The starting design was a 125-residue nanobody directed at a bacterial methyltransferase. Residues are numbered sequentially along each chain, rather than by an antibody scheme.

Target: MRKYSGTSGQGLIISSPAALKYLRPELSEVEIVDVLSDLKHRIFPRPFERLNPLRGRDGLVGVEIGVCGGEHALSLHRILTPARLYCIDPYSLYGEYDEGKNHYGVDQAPLHVAEISARELLADYAGQTVWIRKTSADAAKDINEPLDFVYVDGNHAEQFVREDIRNYWPLVKRGGVLGGHDFYNGFQSEHDGVIAAAMSFAIENKLSLKVELPDWWIVKP

Starting nanobody: EVQLVESGGGLVQPGGSLRLSCAASGFTFSAYAMAWFRQAPGKEREGVSGINLGTGSTYYADSVKGRFTISSDNAKNTVYLQMNSLRPEDTAVYYCARSDYFIRSGVRPEDAEYWGKGTLVTVSS

Structure prediction before any mutation:
């Protein structure tokens, strides 16, 4: 799949399908969605924290699954101001990933750079940040307090998104928010998995699923 | 609608065993937390044991550790409490509840919205 190659080098952001189609008429509808999703990945705050009903409350406890370079964790700190944010990322290769980790090959060095960058980026929030360098499944067992919010941005395959929901929903308070990233149909079937996992969970439990692309969330009743 | 139905209570001699069951319906069983509480005559309701049905993590009150075991059968949407080496002080009405959340230190009765009607366990010679 071909990514948009013309990030405007001077900070110009293209966030409209119509504008992108006008500027790049050769792109298919699928390519436009992919380019805009990639660009929106870098736009903060994301809908999850921007539209969060908990915004403005003191003492929030949150989780981000999948931290990488820390840009979204920084946005969560700035917008939701949690007293504690658990940042969960193993920063390692393991056999269940076929996305993201393959661009690093067998070499650990790029993941280590992302980890260092995240710690540097979040330095002003070090007192509110708890790092858990484990898989999301293992990390769920280390959390021993109720959660106000959870952001799922790990493996996009349906089975792993379902697992993250299953493992973290029992930790979320009534009135808390569980949501995540990548709620769109991409060129890889794993993005279909986010939609399938989130929608089926909401339907099965008669929950209200909110969507503001590329994010989704459910408020626990 | 969420429904929780306990069974398995009864009269048993000290040192004996009972297995309580809680059949649950109306929610995605494996994505929630369940707990057993008990209330003895003249006492406040207290947490006995709980389970995070997603991760399998459990907790036990100190008074029951080593004697009671919580488990689940997710295919049957059922939580069990195996009670061994029963003592007269275990006499109580036992309640199944869906807890609002799970933590290993246990949850308070006020943090559970859905309750069963309870099942009586009497431990007496």
């Amino acid at each position: 799949m071909r990514k948009y190659s013309g990030t405007s080098g001077q900070g110009l952001i293209i966030s409209s399908p119509a504008a992108l189609k006008y500027l790049r008429p050769e792109l298919s509808e699928v390519e436009i969605v992919d380019v805009l999703s990639d660009l929106k990945h870098r736009i903060f705050p994301r809908p999850f924290e921007r539209l969060n009903p908990l915004r403005g409350r003191d003492g929030l406890v949150g989780v981000e699954i999948g931290v990488c370079g820390g840009e979204h964790a920084l946005s969560l700190h700035r917008i939701l101001t949690p007293a504690r944010l658990y940042c969960i990322d193993p920063y390692s290769l393991y056999g269940e990933y076929d996305e993201g980790k393959n661009h690093y090959g067998v070499d650990q060095a790029p993941l280590h750079v992302a980890e260092i960058s995240a710690r540097e980026l979040l330095a002003d929030y070090a007192g509110q940040t708890v790092w858990i360098r484990k898989t999301s499944a293992d990390a769920a067992k280390d959390i021993n307090e109720p959660l106000d919010f959870v952001y799922v941005d790990g493996n996009h395959a349906e089975q792993f998104v379902r697992e993250d929901i299953r493992n973290y929903w029992p930790l979320v308070k009534r009135g808390g928010v569980l949501g995540g990233h990548d709620f769109y149909n991409g060129f890889q079937s794993e993005h279909d998995g986010v939609i399938a996992a989130a929608m089926s969970f909401a339907i099965e439990n008669k929950l209200s699923l909110k969507v503001e692309l590329p994010d989704w969330w459910i408020v626990k009743p | 609608e969420v429904q929780l139905v306990e069974s398995g209570g009864g009269l048993v001699q000290p040192g004996g065993s009972l297995r309580l069951s809680c059949a649950a319906s109306g929610f995605t069983f494996s994505a929630y937390a369940m707990a057993w509480f008990r209330q003895a005559p003249g006492k406040e309701r207290e947490g006995v044991s709980g389970i995070n049905l997603g991760t399998g993590s459990t907790y036990y009150a100190d008074s029951v550790k080593g004697r009671f075991t919580i488990s689940s059968d997710n295919a049957k949407n059922t939580v069990y409490l195996q009670m061994n080496s029963l003592r007269p002080e275990d006499t109580a009405v036992y309640y199944c509840a869906r807890s609002d959340y799970f933590i290993r230190s246990g949850v308070r009765p006020e943090d559970a919205e859905y309750w069963g009607k309870g099942t009586l366990v009497t431990v007496s010679s």

The nanobody's CDR1 sat against the target's helical residues Arg166, Trp169, Phe201 and Asn205, with CDR2 beside the target's Lys141, Asn167 and Pro170. CDR3 lay along the target's Asn144–Pro146 loop and reached Pro170, Arg174 and Lys220. All structures and binding effects here were computed, not measured. Each mutant was built from and compared with the reference, the best design up to that point.

## Mutant 1: E113A

The nanobody's Glu113, in CDR3, formed a salt bridge with the target's Arg174. E113A was predicted to strengthen binding, and the mutant became the reference. Ala113 only grazed the arginine, so the lost contact did not explain the gain. Exposed salt bridges often contribute little, because both partners must shed water to pair.

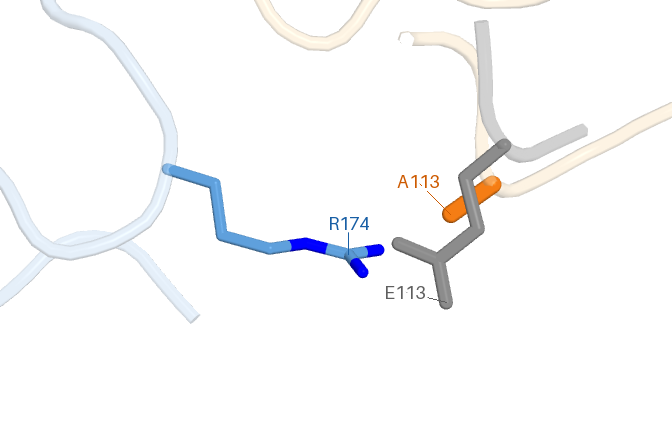
E113A beside the target's Arg174, with the old side chain gray, the new one orange and target residues blue. Dashes in these pictures mark polar contacts in a single prediction; only those that persist from model to model count as bonds in the text.

## Mutant 2: Y32W, N52I, Y101V

In CDR1, Tyr32 hydrogen-bonded to the target's Trp169 and Asn205. Asn52 in CDR2 touched the target's Pro170, and Tyr101 in CDR3 leaned on its Pro146 and Lys173. Together, Y32W, N52I and Y101V probably impaired binding severely. No reliable complex emerged, and no single swap could be blamed.

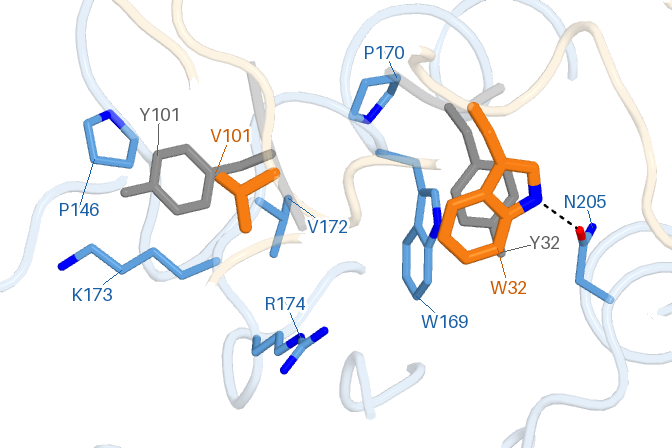
Y101V and Y32W near the target's Pro146, Trp169, Lys173 and Asn205.

## Mutant 3: Y101E

This swap put an acid in place of the nanobody ring lying against the target's Pro146 and Lys173. Given Y101E, the mutant was expected to fall far short of the reference. Its placement was uncertain. Despite the nearby lysine, a charged group may have been costly to bury beside proline.

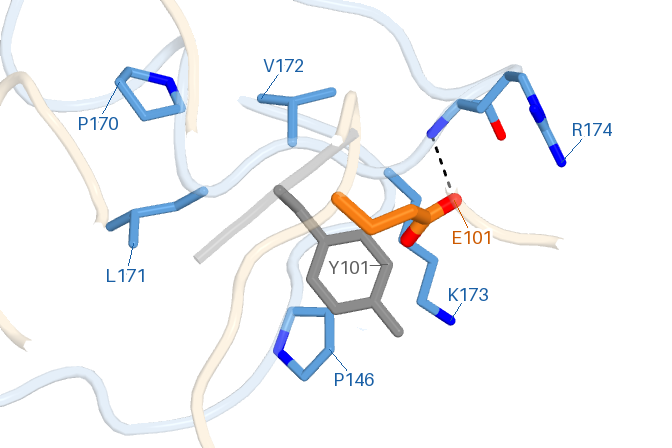
Y101E near the target's Pro146, Val172 and Lys173.

## Mutant 4: I103R

Ile103 in CDR3 rested against the target's Glu145 and Pro146. Following I103R, the nanobody was predicted to bind much more weakly, with no dependable binding geometry. Arginine could in principle pair with the glutamate, but this spot seemed to prefer an uncharged surface against the proline.

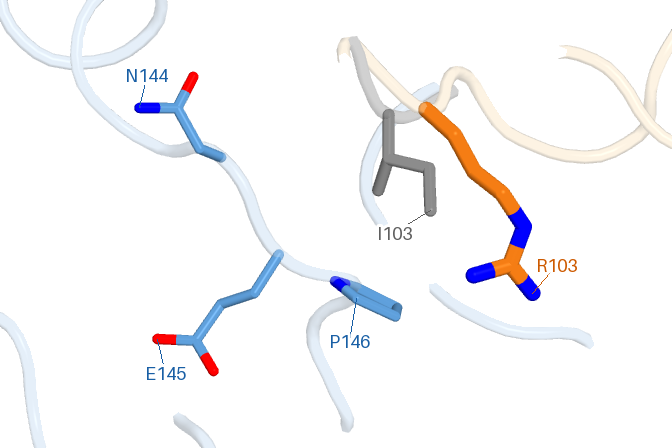
I103R alongside the target's Asn144, Glu145 and Pro146.

## Mutant 5: D100E, Y101T, A113L

In CDR3, Asp100 made a salt bridge to the target's Arg174 and a backbone hydrogen bond to its Lys220. Tyr101 touched the target's Pro146 and Lys173, and Ala113 skimmed Arg174. D100E, Y101T and A113L were jointly predicted to strengthen binding, and all were carried forward.

Glu100 kept the backbone bond but lay against Arg174 without a salt bridge, and Leu113 also settled against that arginine. Thr101 retained the tyrosine's partners and hydrogen-bonded to the backbone of the target's Val172, while Ile103 gained contact with the target's Asn144. A small hydroxyl-bearing side chain plausibly suited that exposed backbone, although the credit belonged to the set.

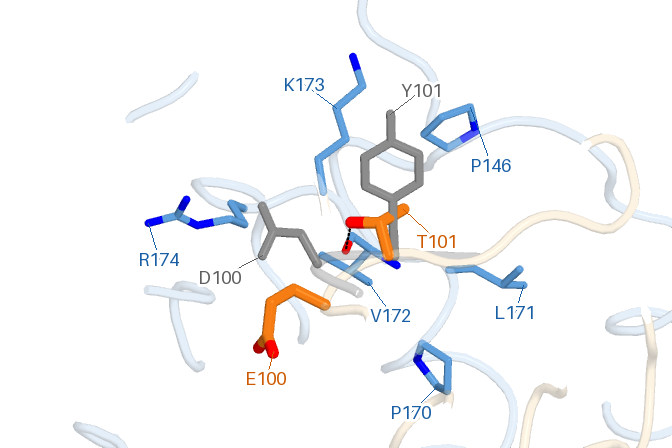
Y101T and D100E near the target's Pro146, Val172, Lys173 and Arg174.

## Mutant 6: S99T, T101W, L113E

Within CDR3, Ser99 had no lasting target contact, Thr101 bonded to the target's Val172 backbone, and Leu113 covered its Arg174. S99T, T101W and L113E probably impaired binding greatly, and the complex could not be modelled with confidence. Tryptophan may have crowded the threonine's niche, but the effects could not be separated.

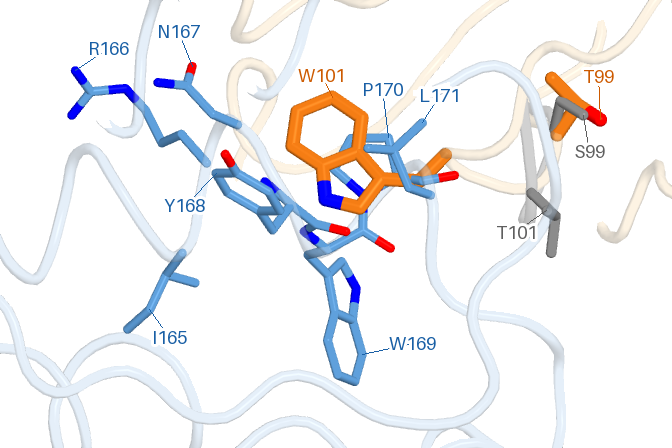
T101W and S99T overlaid on the reference pose, near the target's Trp169, Pro170 and Leu171.

## Mutant 7: T28D, T101Y, F102W

Thr28 in CDR1 hydrogen-bonded to the target's Glu204 and Asn205. In CDR3, Thr101 bonded to the target's Val172 backbone, and Phe102 made a backbone-to-backbone bond with its Pro170. Given T28D, T101Y and F102W, the mutant was expected to trail the reference by a wide margin. No trustworthy arrangement was found. Asp28 might have repelled Glu204, and both CDR3 swaps added bulk.

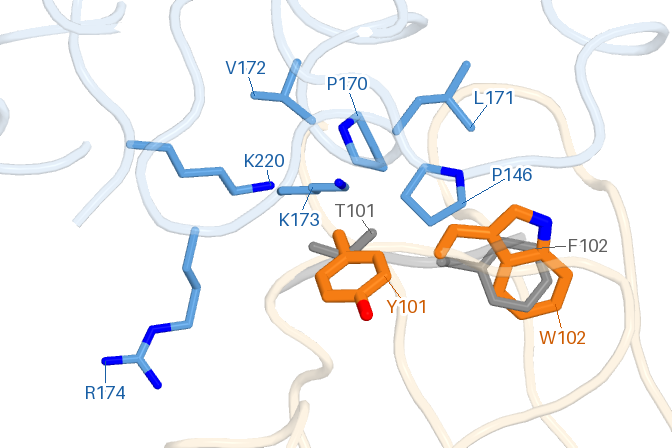
T101Y and F102W near the target's Pro146, Pro170 and Val172.

## Mutant 8: S57A, T101Y, F102W

Ser57 in CDR2 brushed the target's Lys141, while the nanobody's Thr101 and Phe102 held the target backbone at Val172 and Pro170. Following S57A, T101Y and F102W, predicted binding was much weaker.

Trp102 kept the backbone bond and pressed against the target's Pro170 and Leu171, but Tyr101 lacked the bond to Val172, and Ala57 made no stable contact. The nanobody's Arg104 gained a hydrogen bond to the target's Asn144, yet Thr55 lost the target's Asn167, and Ile103 lost Asn144 and Glu145. The larger rings, shared with the previous mutant, may have pushed their neighbors off the surface.

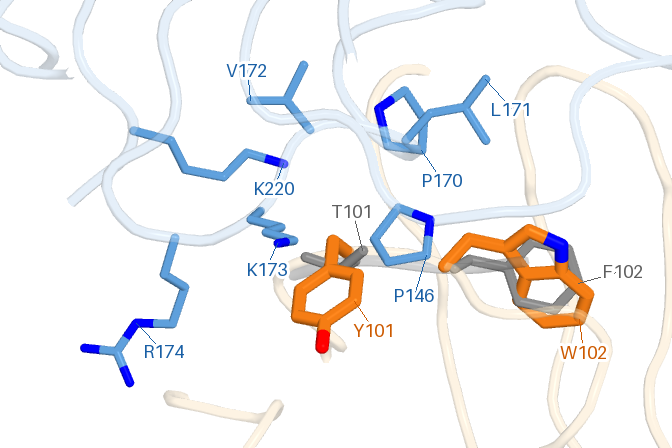
T101Y and F102W beside the target's Pro170, Leu171, Val172 and Lys173.

## Mutant 9: S30E, T55A, I103Y

Ser30 in CDR1 lightly touched the target's Arg166, Thr55 in CDR2 met its Lys141 and Asn167, and Ile103 in CDR3 spanned its Asn144–Pro146 loop. S30E, T55A and I103Y were predicted to leave binding about unchanged, so the reference stayed.

Glu30 formed no salt bridge with Arg166, Ala55 touched the target's Ala140 instead, and Tyr103 kept only Pro146. The nanobody's Arg104 bonded to the target's Asn144 through its side chain instead of its backbone. These positions appeared tolerant, unless opposing effects cancelled.

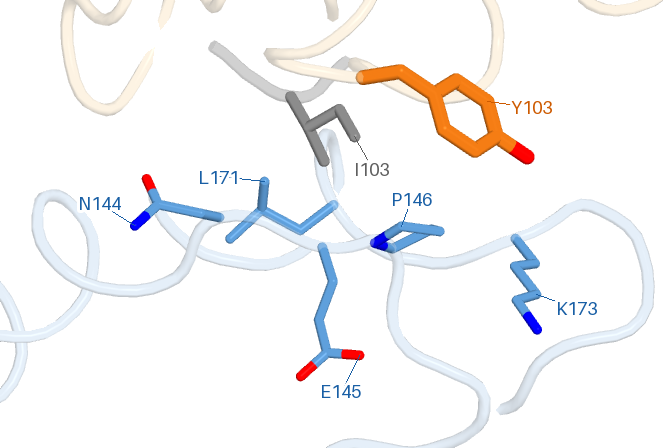
I103Y beside the target's Asn144, Glu145 and Pro146.

## Mutant 10: T28L

The hydroxyl of the nanobody's Thr28 bonded to the target's Glu204 and Asn205, and its backbone also bonded to Asn205. T28L probably impaired binding. Leu28 kept the backbone bond and reached the target's Phe201, but that hydrophobic contact apparently did not repay the lost polar ones.

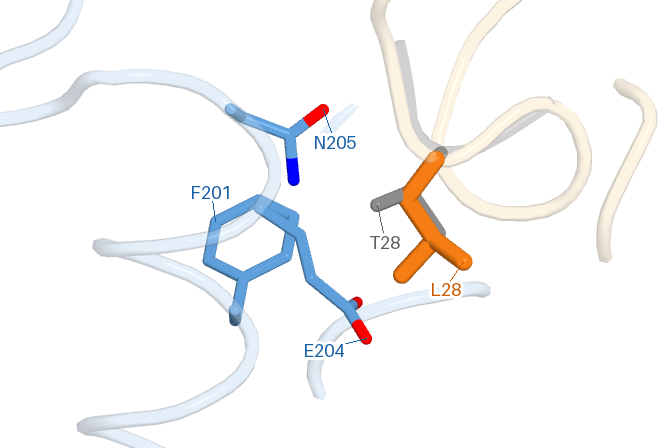
T28L near the target's Phe201, Glu204 and Asn205.

## Mutant 11: T28V

Valine preserved the shape of the nanobody's Thr28 while replacing the hydroxyl that engaged the target's Glu204 and Asn205 with a methyl. Given T28V, the mutant was expected to fall short of the reference. Val28 still touched both residues and kept the backbone bond. Together with the leucine result, this suggested that the hydroxyl itself mattered.

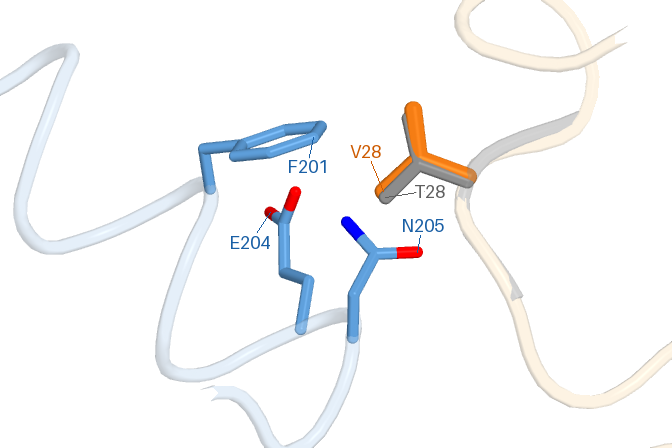
T28V beside the target's Glu204 and Asn205.

## Mutant 12: E100F

The nanobody's Glu100 lay along the target's Arg174, with its backbone bonded to Lys220. Following E100F, the nanobody was predicted to bind far more weakly, and its position became uncertain. This basic patch had accepted both aspartate and glutamate, so it probably suited an acid better than a bulky, neutral ring.

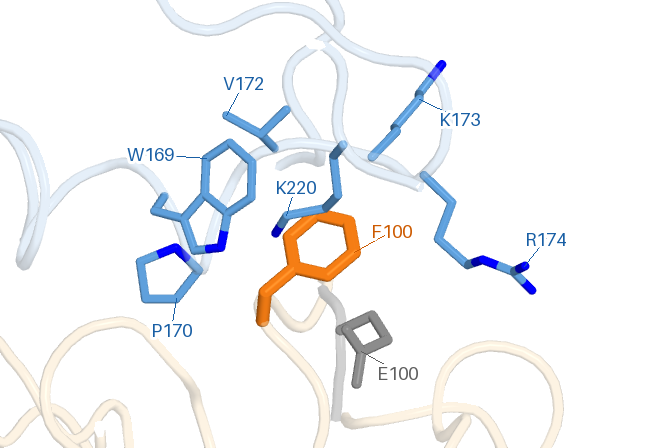
E100F overlaid on the reference pose, near the target's Arg174 and Lys220.

## Mutant 13: S57I

Ser57 in CDR2 made only glancing contact with the target's Lys141. S57I was predicted to strengthen binding, and the mutant became the reference. Ile57 nestled against the lysine, whose long hydrocarbon stem likely offered a good hydrophobic partner. The nanobody's Arg104 also switched from a backbone to a side-chain bond with the target's Asn144, though that shift had brought no net gain in mutant 9.

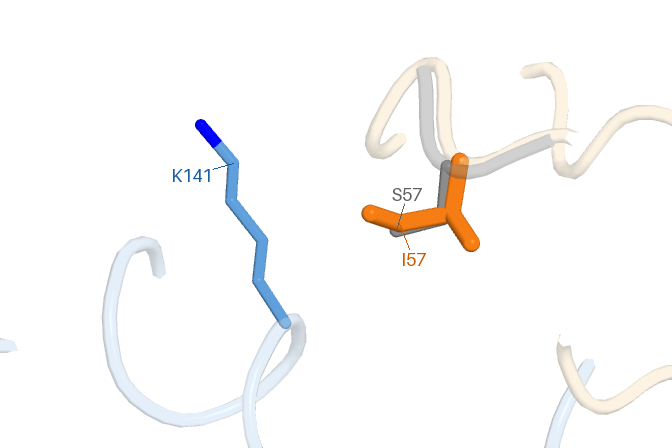
S57I next to the target's Lys141.

## Mutant 14: F102P

The backbone of the nanobody's Phe102 hydrogen-bonded to that of the target's Pro170. F102P probably impaired binding drastically, and no convincing complex formed. Proline lacks an amide hydrogen and restricts the chain, so it likely broke this bond or distorted CDR3.

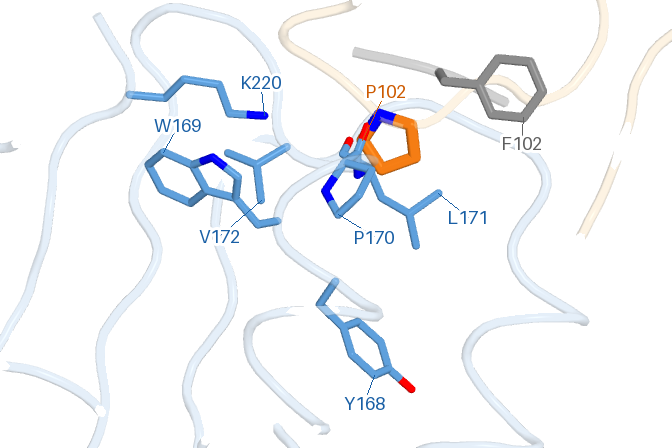
F102P overlaid on the reference pose, near the target's Pro170 and Leu171.

## Mutant 15: G54N

Gly54 in CDR2 sat at the fringe of the target's Arg166 and Asn167. Given G54N, the mutant was expected to bind less well than the reference. Asn54 contacted Arg166 and hydrogen-bonded to Asn167, but the neighboring Thr55 lost its own contact with Asn167. The loop may have needed glycine's small size or flexibility more than another bond.

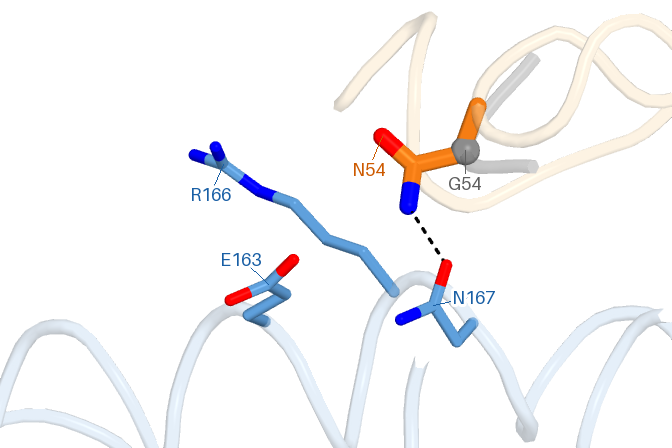
G54N near the target's Arg166 and Asn167.

## Mutant 16: L113V

The nanobody's Leu113 rested on the target's Arg174. Following L113V, predicted binding was about as strong as before, and leucine was retained. Val113 made the same contact, suggesting that the exact size of the aliphatic group mattered little.

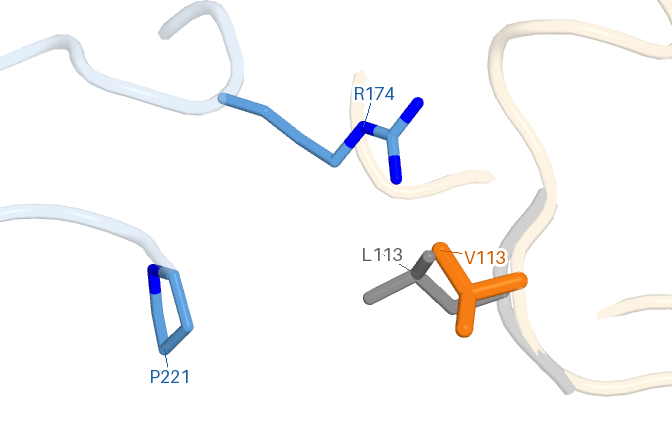
L113V near the target's Arg174 and Pro221.

## The resulting design

The best design was mutant 13, which differed from the start by S57I, D100E, Y101T and E113L. It was predicted to bind far better than the starting nanobody, with a confidently modelled interface.

Final nanobody: EVQLVESGGGLVQPGGSLRLSCAASGFTFSAYAMAWFRQAPGKEREGVSGINLGTGITYYADSVKGRFTISSDNAKNTVYLQMNSLRPEDTAVYYCARSETFIRSGVRPEDALYWGKGTLVTVSS

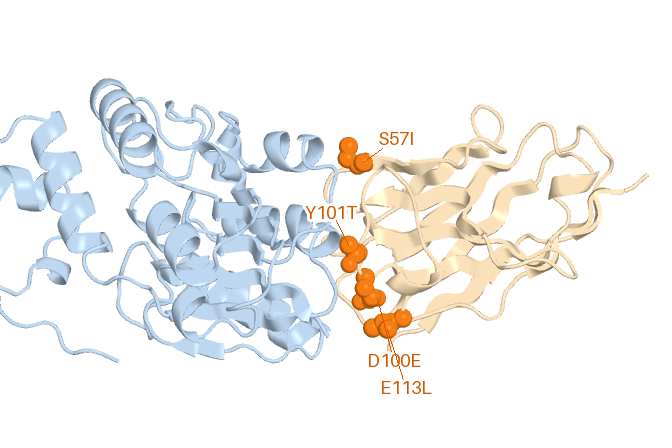
The whole final complex, with the target pale blue, the nanobody pale orange and side chains that differ from the start as orange spheres.

The predictions favored a CDR3 fitted closely to the target's backbone: an acid at position 100 beside Arg174 and Lys220, a small threonine at 101 bonding to Val172, and phenylalanine at 102 with its backbone bonded to Pro170. They also favored an uncharged side chain at 103 against the target's Pro146, and an aliphatic one over glutamate at 113. Elsewhere, they favored a hydroxyl at nanobody position 28 for the target's Glu204 and Asn205, glycine at 54, and a branched hydrophobic side chain at 57 against its Lys141. The nanobody's Tyr32 and Arg104 remained in the interface but were never tested alone.

The computed results argued against glutamate at 101, arginine at 103, phenylalanine at 100, proline at 102, and enlarging 101 and 102 together. A nearby opposite charge on this target was not reason enough to add a charged residue.